# Mutating an antibody Fv against a DUF5678 protein

The starting design was an antibody Fv, made of a heavy (VH) and a light (VL) variable domain, directed at a DUF5678 domain-containing protein from the Bacteroidota/Chlorobiota group.

Target sequence: MTTYKERKENQYNYVLVKDDIVIATFGNLRKITEFIKDENFPSYWTLVRKKEYPILASEWKIFKVKHY

Starting design: VH: QVQLQESGPGLVAPSQSLSITCTVSGFSLTDHTVNWVRQPPGKGLEWLGMIEYDGGTYYNSALKSRLSISKDNSKSQVFLKMNSLHTDDTARYYCARGSHRGMEYWGQGTTVTVSS VL: DIVLTQSPASLSASVGETVTITCRASGNIYKFLAWYQQKQGKSPQLLVYYADKLVDGVPSRFSGSGSGTQYSLKINSLQPDDFGSYYCQHEDYSTVTFGGGTKLEIK

Computed backbone of the complex, before any changes:
Amino acid sequence: MTTYKERKENQYNYVLVKDDIVIATFGNLRKITEFIKDENFPSYWTLVRKKEYPILASEWKIFKVKHY
Amino acid sequence: QVQLQESGPGLVAPSQSLSITCTVSGFSLTDHTVNWVRQPPGKGLEWLGMIEYDGGTYYNSALKSRLSISKDNSKSQVFLKMNSLHTDDTARYYCARGSHRGMEYWGQGTTVTVSS
Amino acid sequence: DIVLTQSPASLSASVGETVTITCRASGNIYKFLAWYQQKQGKSPQLLVYYADKLVDGVPSRFSGSGSGTQYSLKINSLQPDDFGSYYCQHEDYSTVTFGGGTKLEIK
Repeated sequence: MTTYKERKENQYNYVLVKDDIVIATFGNLRKITEFIKDENFPSYWTLVRKKEYPILASEWKIFKVKHY
Repeated sequence: QVQLQESGPGLVAPSQSLSITCTVSGFSLTDHTVNWVRQPPGKGLEWLGMIEYDGGTYYNSALKSRLSISKDNSKSQVFLKMNSLHTDDTARYYCARGSHRGMEYWGQGTTVTVSS
Repeated sequence: DIVLTQSPASLSASVGETVTITCRASGNIYKFLAWYQQKQGKSPQLLVYYADKLVDGVPSRFSGSGSGTQYSLKINSLQPDDFGSYYCQHEDYSTVTFGGGTKLEIK
């Protein structure tokens, strides 16, 4: 069971950047894959398998930042 | 104009190795994941594995010991190798481009028959 | 690994009928489910992703639904072009899995 403290400590935002322009922020990687409408974007699981941030995919960058 | 085309040997003897090439056009292998899927005659689809845009590979756990996927980005080619063939490996072999939506683009497939 | 069980395995129907094909997962797959159509002698074509999102160009008579372990593909007012095989597919961290397929035949 995840405690309230542990949930708060795991609060991260993901920042989607395209061609050096910030597009939006998201609470999780899945929302990014649901937001993107074109076919030129990796699957959720492809993104989850990346160990290092920022994630780089073609013209896209995904940064993982703490939310305060 | 996205296209994928598989090229393979047609007929192969048991215990030998299978090599299939997927030649792609209309997109870059540095931007997209490519999957390998097979279909035995009259049967369903079976995922074999994939190679991600950055070169990472993942395989069907039941077949992993016999499979190798690689690519040459500059030639727009993805390669499937399968060792120690059995007659049960007779199938139509497809490559397909993956994305967050799934496999939207498939090759026509190439038939491989494993027979003595 | 997640196992996908499709039912029925085969189905006969007439043009104009409405049919529903189901896909049951062995555990929660959180709508990471796609549907493919494969016509006789052709490559599979993606119809639905994320359980209920229709690929552009797919007729609106197709619809996907479900959550958790239970998912369905519904085809309203069957057309001659809709006959063929249908597969559900799930992707997770390490693998991609297809259901066993449903063959939809003209009655």

Residues are numbered sequentially along each chain, not by an antibody numbering scheme. All structures and binding changes described here were computed by modelling the interface, and none was measured.

In the starting model, CDR-H3 lay along the target loop from I36 to S43, with VH H100 hydrogen-bonded to its backbone. In CDR-H2, VH E52 and D54 faced the basic target residues R49 and K50. VL F32, E91, D92 and Y93 gathered around target W45, while VL Y30 and Y50 met the helix bearing target R30 and T33. Each mutant was built on, and compared with, the best design so far, called the incumbent.

## 1. VH S99T/VL Y30F

The pair VH S99T/VL Y30F was predicted to be tolerated, and the starting design remained the incumbent. VH S99 had grazed the target loop, and the branched threonine brushed only target S43. At VL 30, phenylalanine gave up a backbone hydrogen bond to target R30 and rested against target M1.

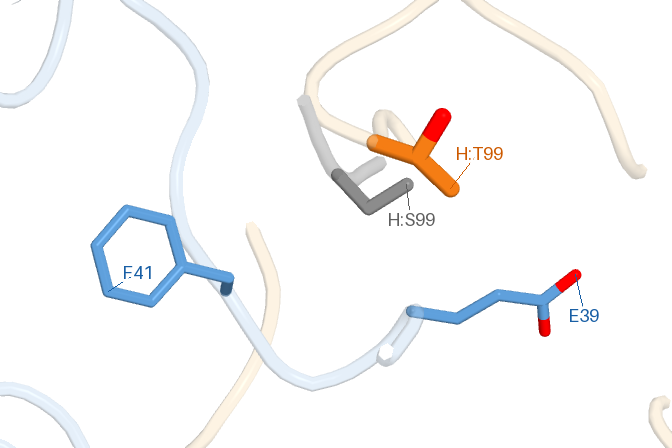
VH S99T beside target E39 and F41, with the old side chain gray, the new one orange and target residues blue, as in all close-ups. Here and below, any dashes link polar atoms that lie close in one sampled model; only those that persist from model to model count as bonds in the text.

## 2. VL Y50F/Y93Q

VL Y50F/Y93Q left predicted affinity about the same and was not kept. Without its hydroxyl, VL 50 lost a hydrogen bond to target T33 and most of its packing. Glutamine at VL 93 stayed against target W45 but left target V48 and the side chain of R49. Its new hydrogen bond to target K5 may have offset the losses.

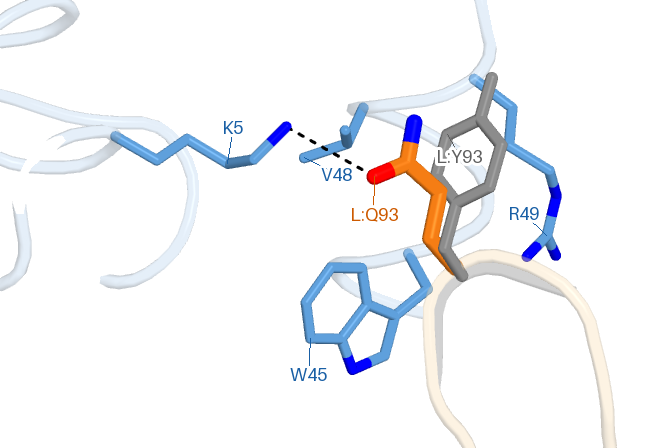
VL Y93Q with target K5, W45, V48 and R49.

## 3. VL Y30D

VL Y30D was predicted to be advantageous and became the incumbent. This CDR-L1 position kept its backbone hydrogen bond to target R30, and the aspartate added a salt bridge to the same arginine. Phenylalanine had offered no such charge, so electrostatic complementarity was the likely source of the gain.

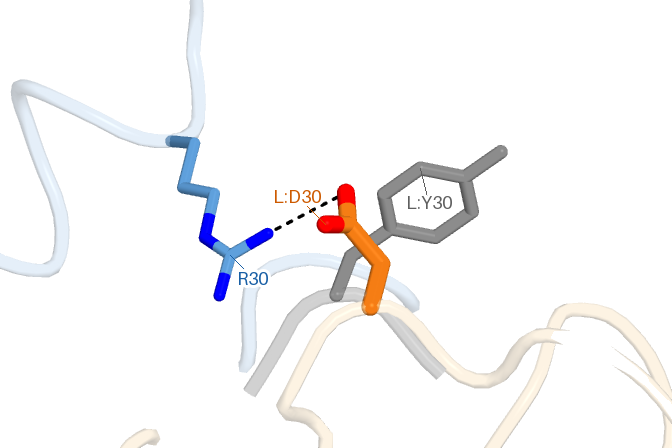
VL Y30D with target R30.

## 4. VL T95H

The modelled interface was indifferent to VL T95H, and the incumbent stood. Although the position belongs to CDR-L3, neither threonine nor histidine made lasting contact with the target.

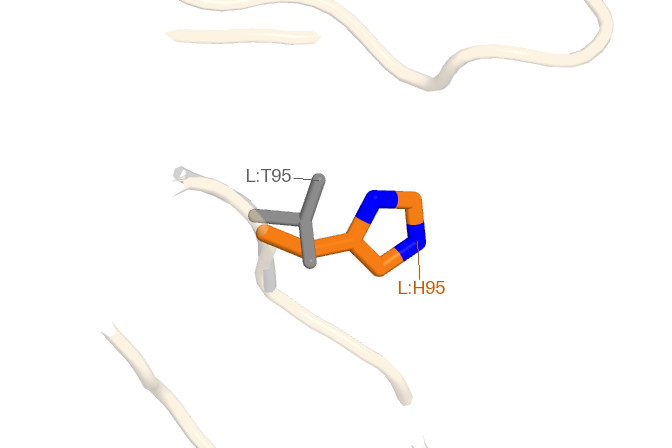
VL T95H, with no target residue near enough to be drawn.

## 5. VH Y105Q

VH Y105Q brought a predicted gain and was carried forward. This CDR-H3 tyrosine had bonded to target E39 in the starting design, but it no longer held that contact in the incumbent, and glutamine made none either. Elsewhere, VL Y50 began to pack against target R30. The contacts at the mutated site did not explain the gain.

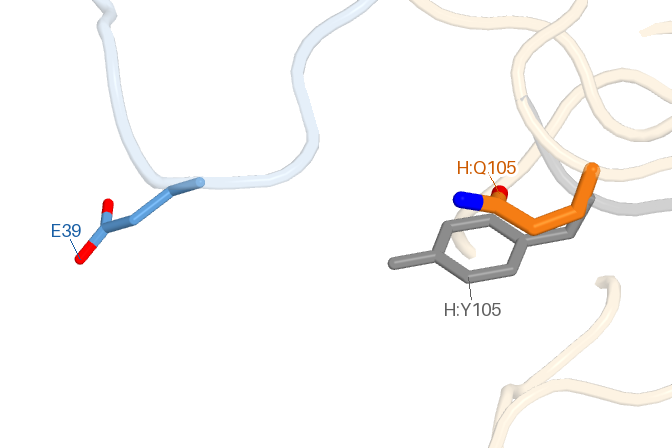
VH Y105Q with target E39.

## 6. VL D92Y

VL D92Y was expected to reduce affinity and was discarded. Aspartate and tyrosine both packed against target W45, so the larger ring found no new partner. Removing negative charge near a basic target surface may have contributed, although the aspartate had formed no salt bridge.

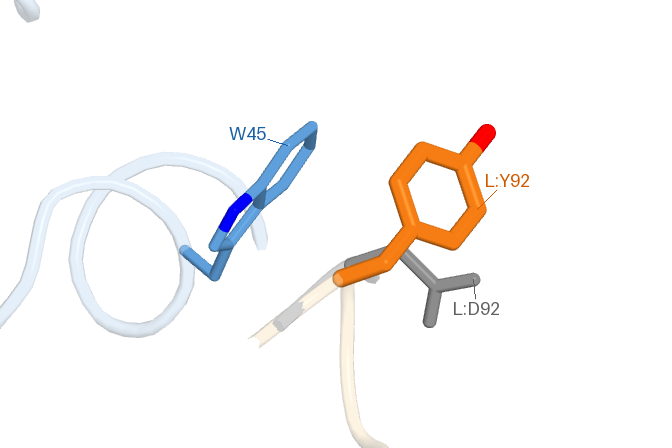
VL D92Y with target W45.

## 7. VH H100A

With VH H100A the modelled interface deteriorated, so histidine stayed. It had packed against target T33, I36 and F41 and hydrogen-bonded to the backbone of I36 and F41. Alanine retained only the main-chain bond to target F41, and the CDR-H2 salt bridges to target K50 also disappeared. A methyl group apparently could not replace a ring that both fills space and forms hydrogen bonds.

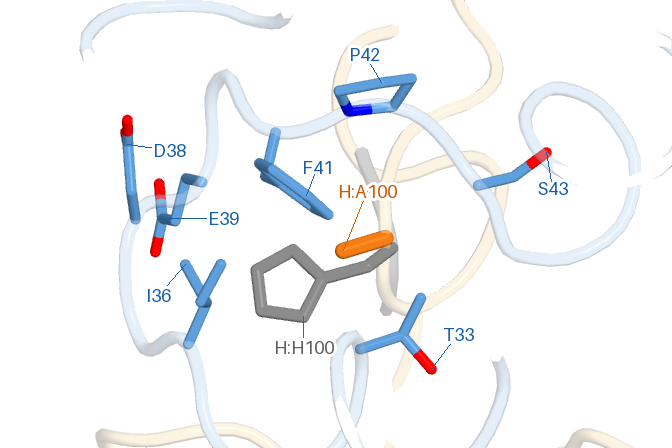
VH H100A with target T33, I36 and the loop from D38 to S43.

## 8. VL F32W

A large predicted loss followed VL F32W, which was rejected. Tryptophan packed against the same target residues as phenylalanine: R30, Y44 and W45. However, VL D30 lost its backbone bond to target R30, and VL Y50 switched its hydrogen bond from target T33 to R30. The wider ring probably crowded the site and displaced its neighbours.

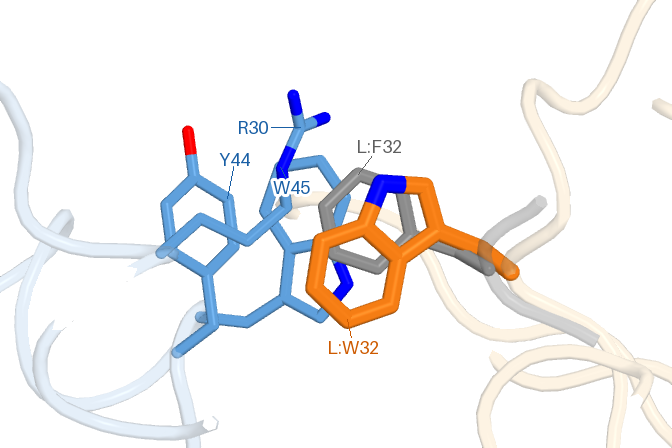
VL F32W with target R30, Y44 and W45.

## 9. VH D54Q

VH D54Q was predicted to be severely damaging and was dropped. The aspartate had paired with target K50, whereas the neutral glutamine found no stable partner. Nearby VH E52 also lost its hydrogen bond to target T46 and its salt bridges to R49 and K50. The damage may therefore have reflected a wider loosening of acidic CDR-H2 from this basic patch.

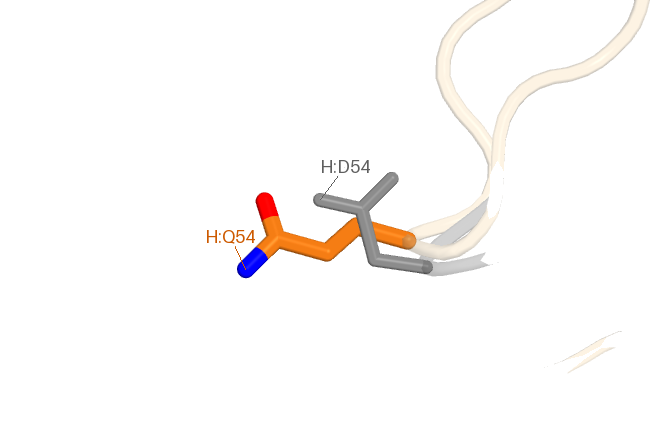
VH D54Q, with the old binder laid onto the new pose and no target residue near enough to be drawn.

## 10. VH S99A/Q105Y

Together, VH S99A/Q105Y lowered predicted affinity, and the incumbent was retained. Alanine, like serine, touched the target loop only lightly, while the restored tyrosine packed against and hydrogen-bonded to target E39. Meanwhile VH Y53 lost packing on target P42 and T46, and VH E52 its salt bridge to target K50. This mutant alone could not show which mutation was responsible.

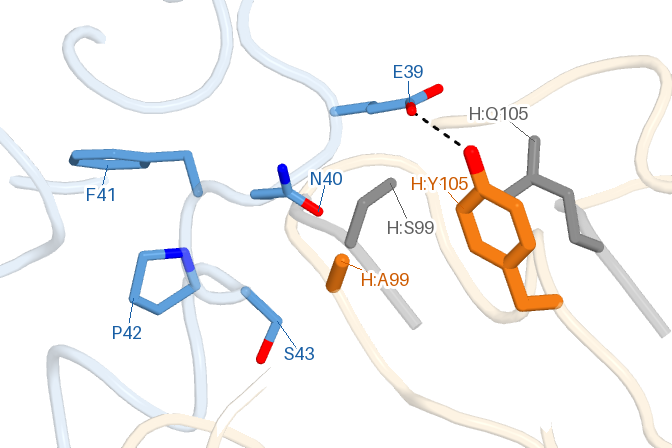
VH S99A/Q105Y with the target loop from E39 to S43.

## 11. VH S99R

The modelled interface deteriorated sharply with VH S99R, which was set aside. Arginine reached target E39, packing against it and bonding to its backbone, but formed no salt bridge. VH H100 and R101 lost their bonds to the backbone of target I36 and K37, respectively. The long side chain seemed to gain its contacts at the expense of the rest of CDR-H3.

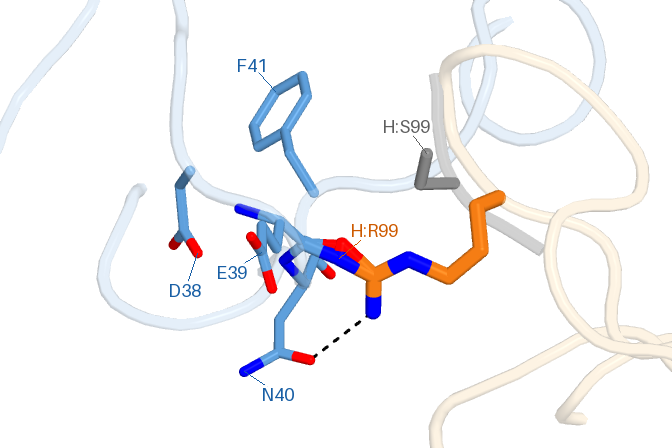
VH S99R with target D38, E39, N40 and F41.

## 12. VH Y58I

VH Y58I was predicted to be tolerated, without displacing the incumbent. Isoleucine packed against target R49 as tyrosine had, suggesting that this CDR-H2 position needed nonpolar bulk more than an aromatic ring.

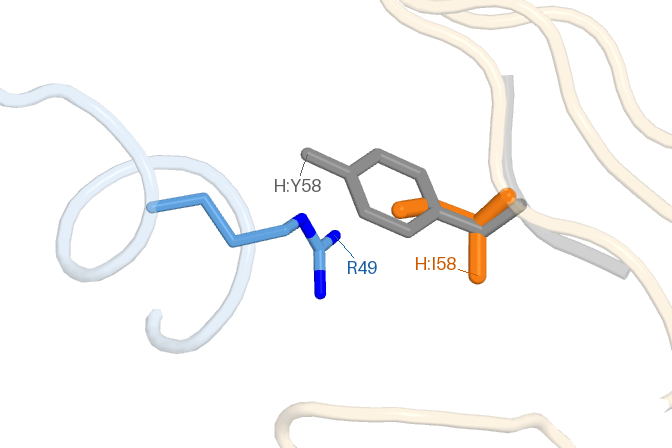
VH Y58I with target R49.

## 13. VH D54R

VH D54R was expected to reduce affinity greatly and was rejected. The model could not place this mutant reliably on the target, so its contacts could not be read. Replacing the acidic partner of target K50 with a positive charge plausibly caused repulsion.

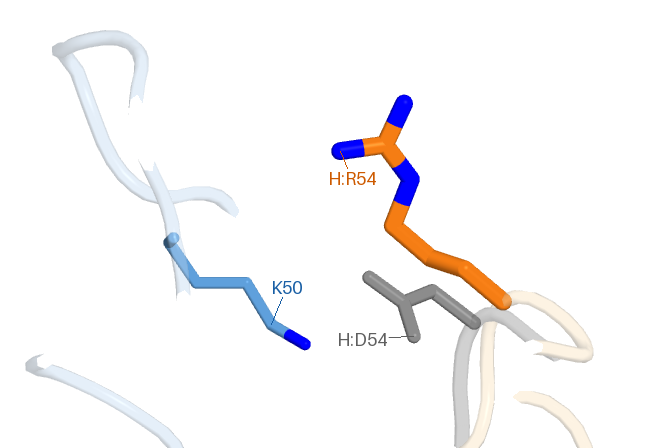
VH D54R with target K50, the mutant laid onto the earlier design's pose.

## 14. VH H100S

VH H100S gave a large predicted loss and was not adopted. Serine kept the main-chain bond and some packing with target F41, but lost the contacts with target T33 and I36. As with alanine, the salt bridges to target K50 vanished too. A small polar group was evidently no substitute for the imidazole ring.

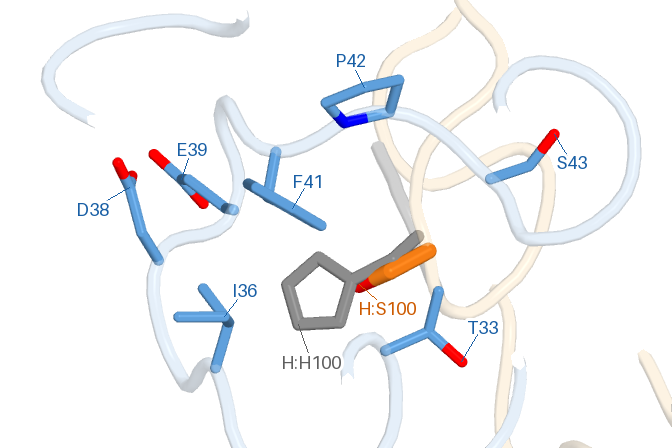
VH H100S with target T33, I36 and the loop from D38 to S43.

## 15. VH S99A

On its own, VH S99A was expected to enhance affinity, and it became the incumbent. Alanine only skimmed the target loop, but VH G26 gained a backbone bond to target N40, VH H32 packed against target F41, and VH R97 bonded to the backbone of target E39. The small side chain may have let the loop settle closer.

The gain came despite the loss of the salt bridges to target K50, so these were apparently dispensable. It also pointed to the restored VH Y105 as the liability in mutant 10.

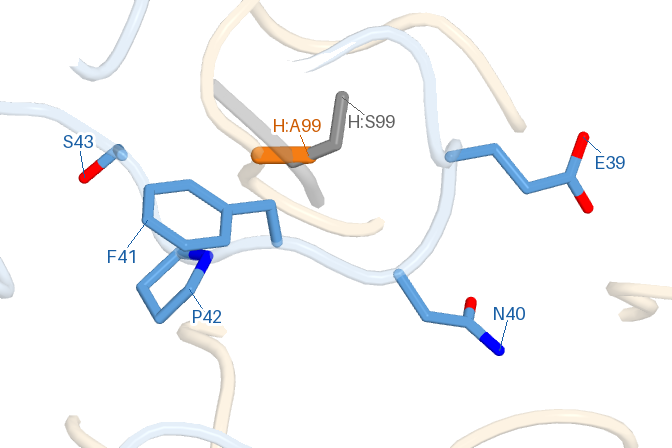
VH S99A with the target loop from E39 to S43.

## 16. VL Y93H

VL Y93H was predicted to be highly damaging, and tyrosine was kept. Histidine preserved packing on target W45 and the backbone bond to target R49, but no longer packed against V48 or R49. The new contacts of VH G26 and H32 also lapsed. Glutamine had shed the same local packing in mutant 2 with no net predicted cost, though in another background and with a bond to target K5. Lost packing alone therefore did not explain this result.

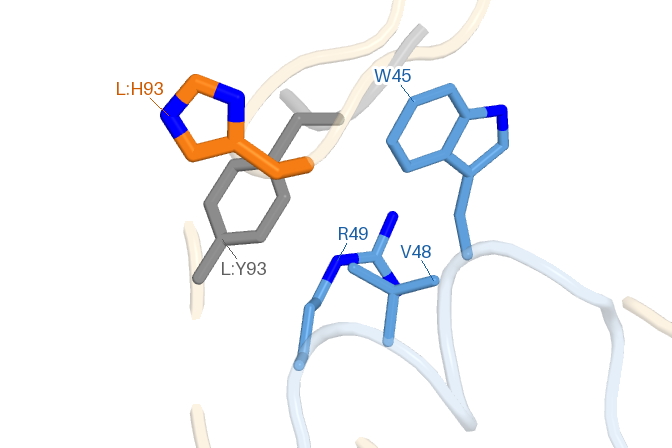
VL Y93H with target W45, V48 and R49.

## 17. VH R101I/VL F32L

Predicted affinity fell steeply with VH R101I/VL F32L, and the pair was discarded. No dependable binding orientation emerged. In the incumbent, VH R101 only grazed the target, whereas VL F32 packed against target R30, Y44 and W45. That made the missing ring a plausible cause, but the mutations were not tested separately.

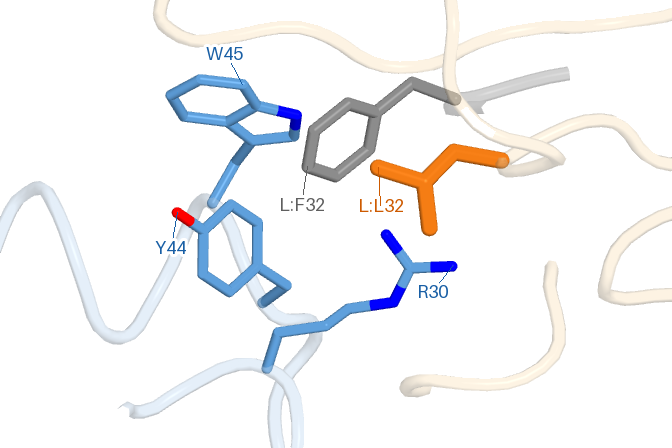
VL F32L with target R30, Y44 and W45.

## 18. VH T33A/G98A

The modelled interface improved with VH T33A/G98A, and both mutations were kept. In CDR-H1, alanine retained a light touch on target T46 but no longer reached R49. In CDR-H3, the added methyl group just met target S43. VH H32 and H100 gained bonds to the backbone of target N40 and F41, respectively, although H100 lost contacts with target T33 and I36. A subtle reseating of the loops may explain the gain, which could not be assigned to either mutation.

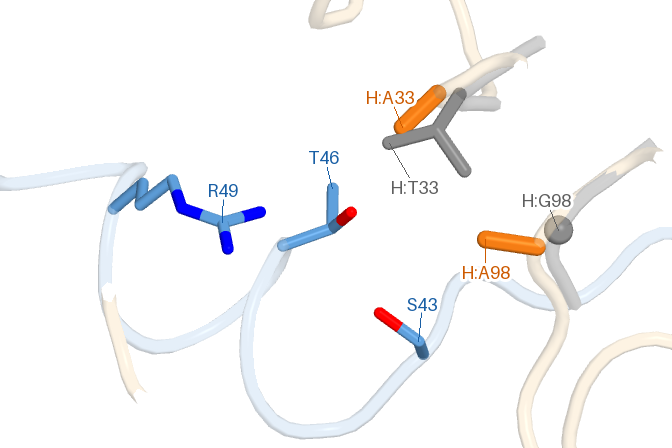
VH T33A/G98A with target S43, T46 and R49.

## The resulting design

The best design overall carried VH T33A/G98A/S99A/Y105Q and VL Y30D. Its interface was modelled with confidence, and its predicted binding was far better than that of the starting design.

Final design: VH: QVQLQESGPGLVAPSQSLSITCTVSGFSLTDHAVNWVRQPPGKGLEWLGMIEYDGGTYYNSALKSRLSISKDNSKSQVFLKMNSLHTDDTARYYCARAAHRGMEQWGQGTTVTVSS VL: DIVLTQSPASLSASVGETVTITCRASGNIDKFLAWYQQKQGKSPQLLVYYADKLVDGVPSRFSGSGSGTQYSLKINSLQPDDFGSYYCQHEDYSTVTFGGGTKLEIK

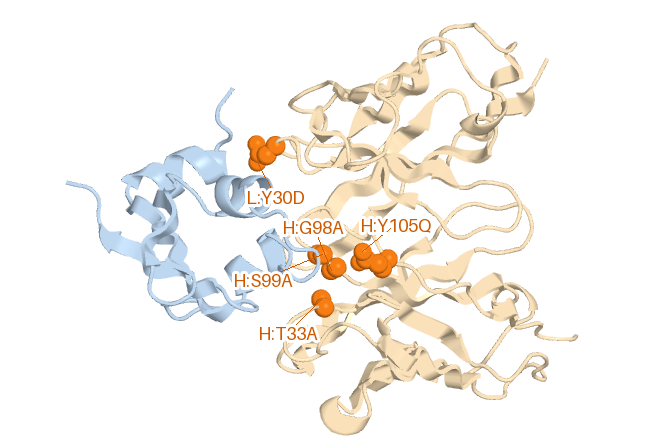
The whole final complex, with the target pale blue, the binder pale orange and the side chains that differ from the start as orange spheres.

## What the target wants from a binder

The predictions favored a histidine at VH 100 to grip the backbone of the target loop around F41, with VH H32 and R97 bonding to target N40. Alanine suited VH 99, and alanines at VH 33 and 98 were favorable as a pair. Glutamine was preferred to tyrosine at VH 105.

Around target W45, the predictions favored phenylalanine at VL 32, aspartate at VL 92 and tyrosine at VL 93. The basic surface suited acidic partners: VH E52 and VL E91 paired with target R49, and aspartate was preferred at VL 30 and VH 54, although neither kept its salt bridge in the final model. VH 58 accepted isoleucine, and VL 95 histidine.

The changes predicted to be worth avoiding were shrinking VH H100, enlarging VL F32, putting arginine at VH 99 or histidine at VL 93, and replacing the acid at VH 54 or VL 92. New contacts at a mutated site counted for little when the neighbouring loops lost theirs.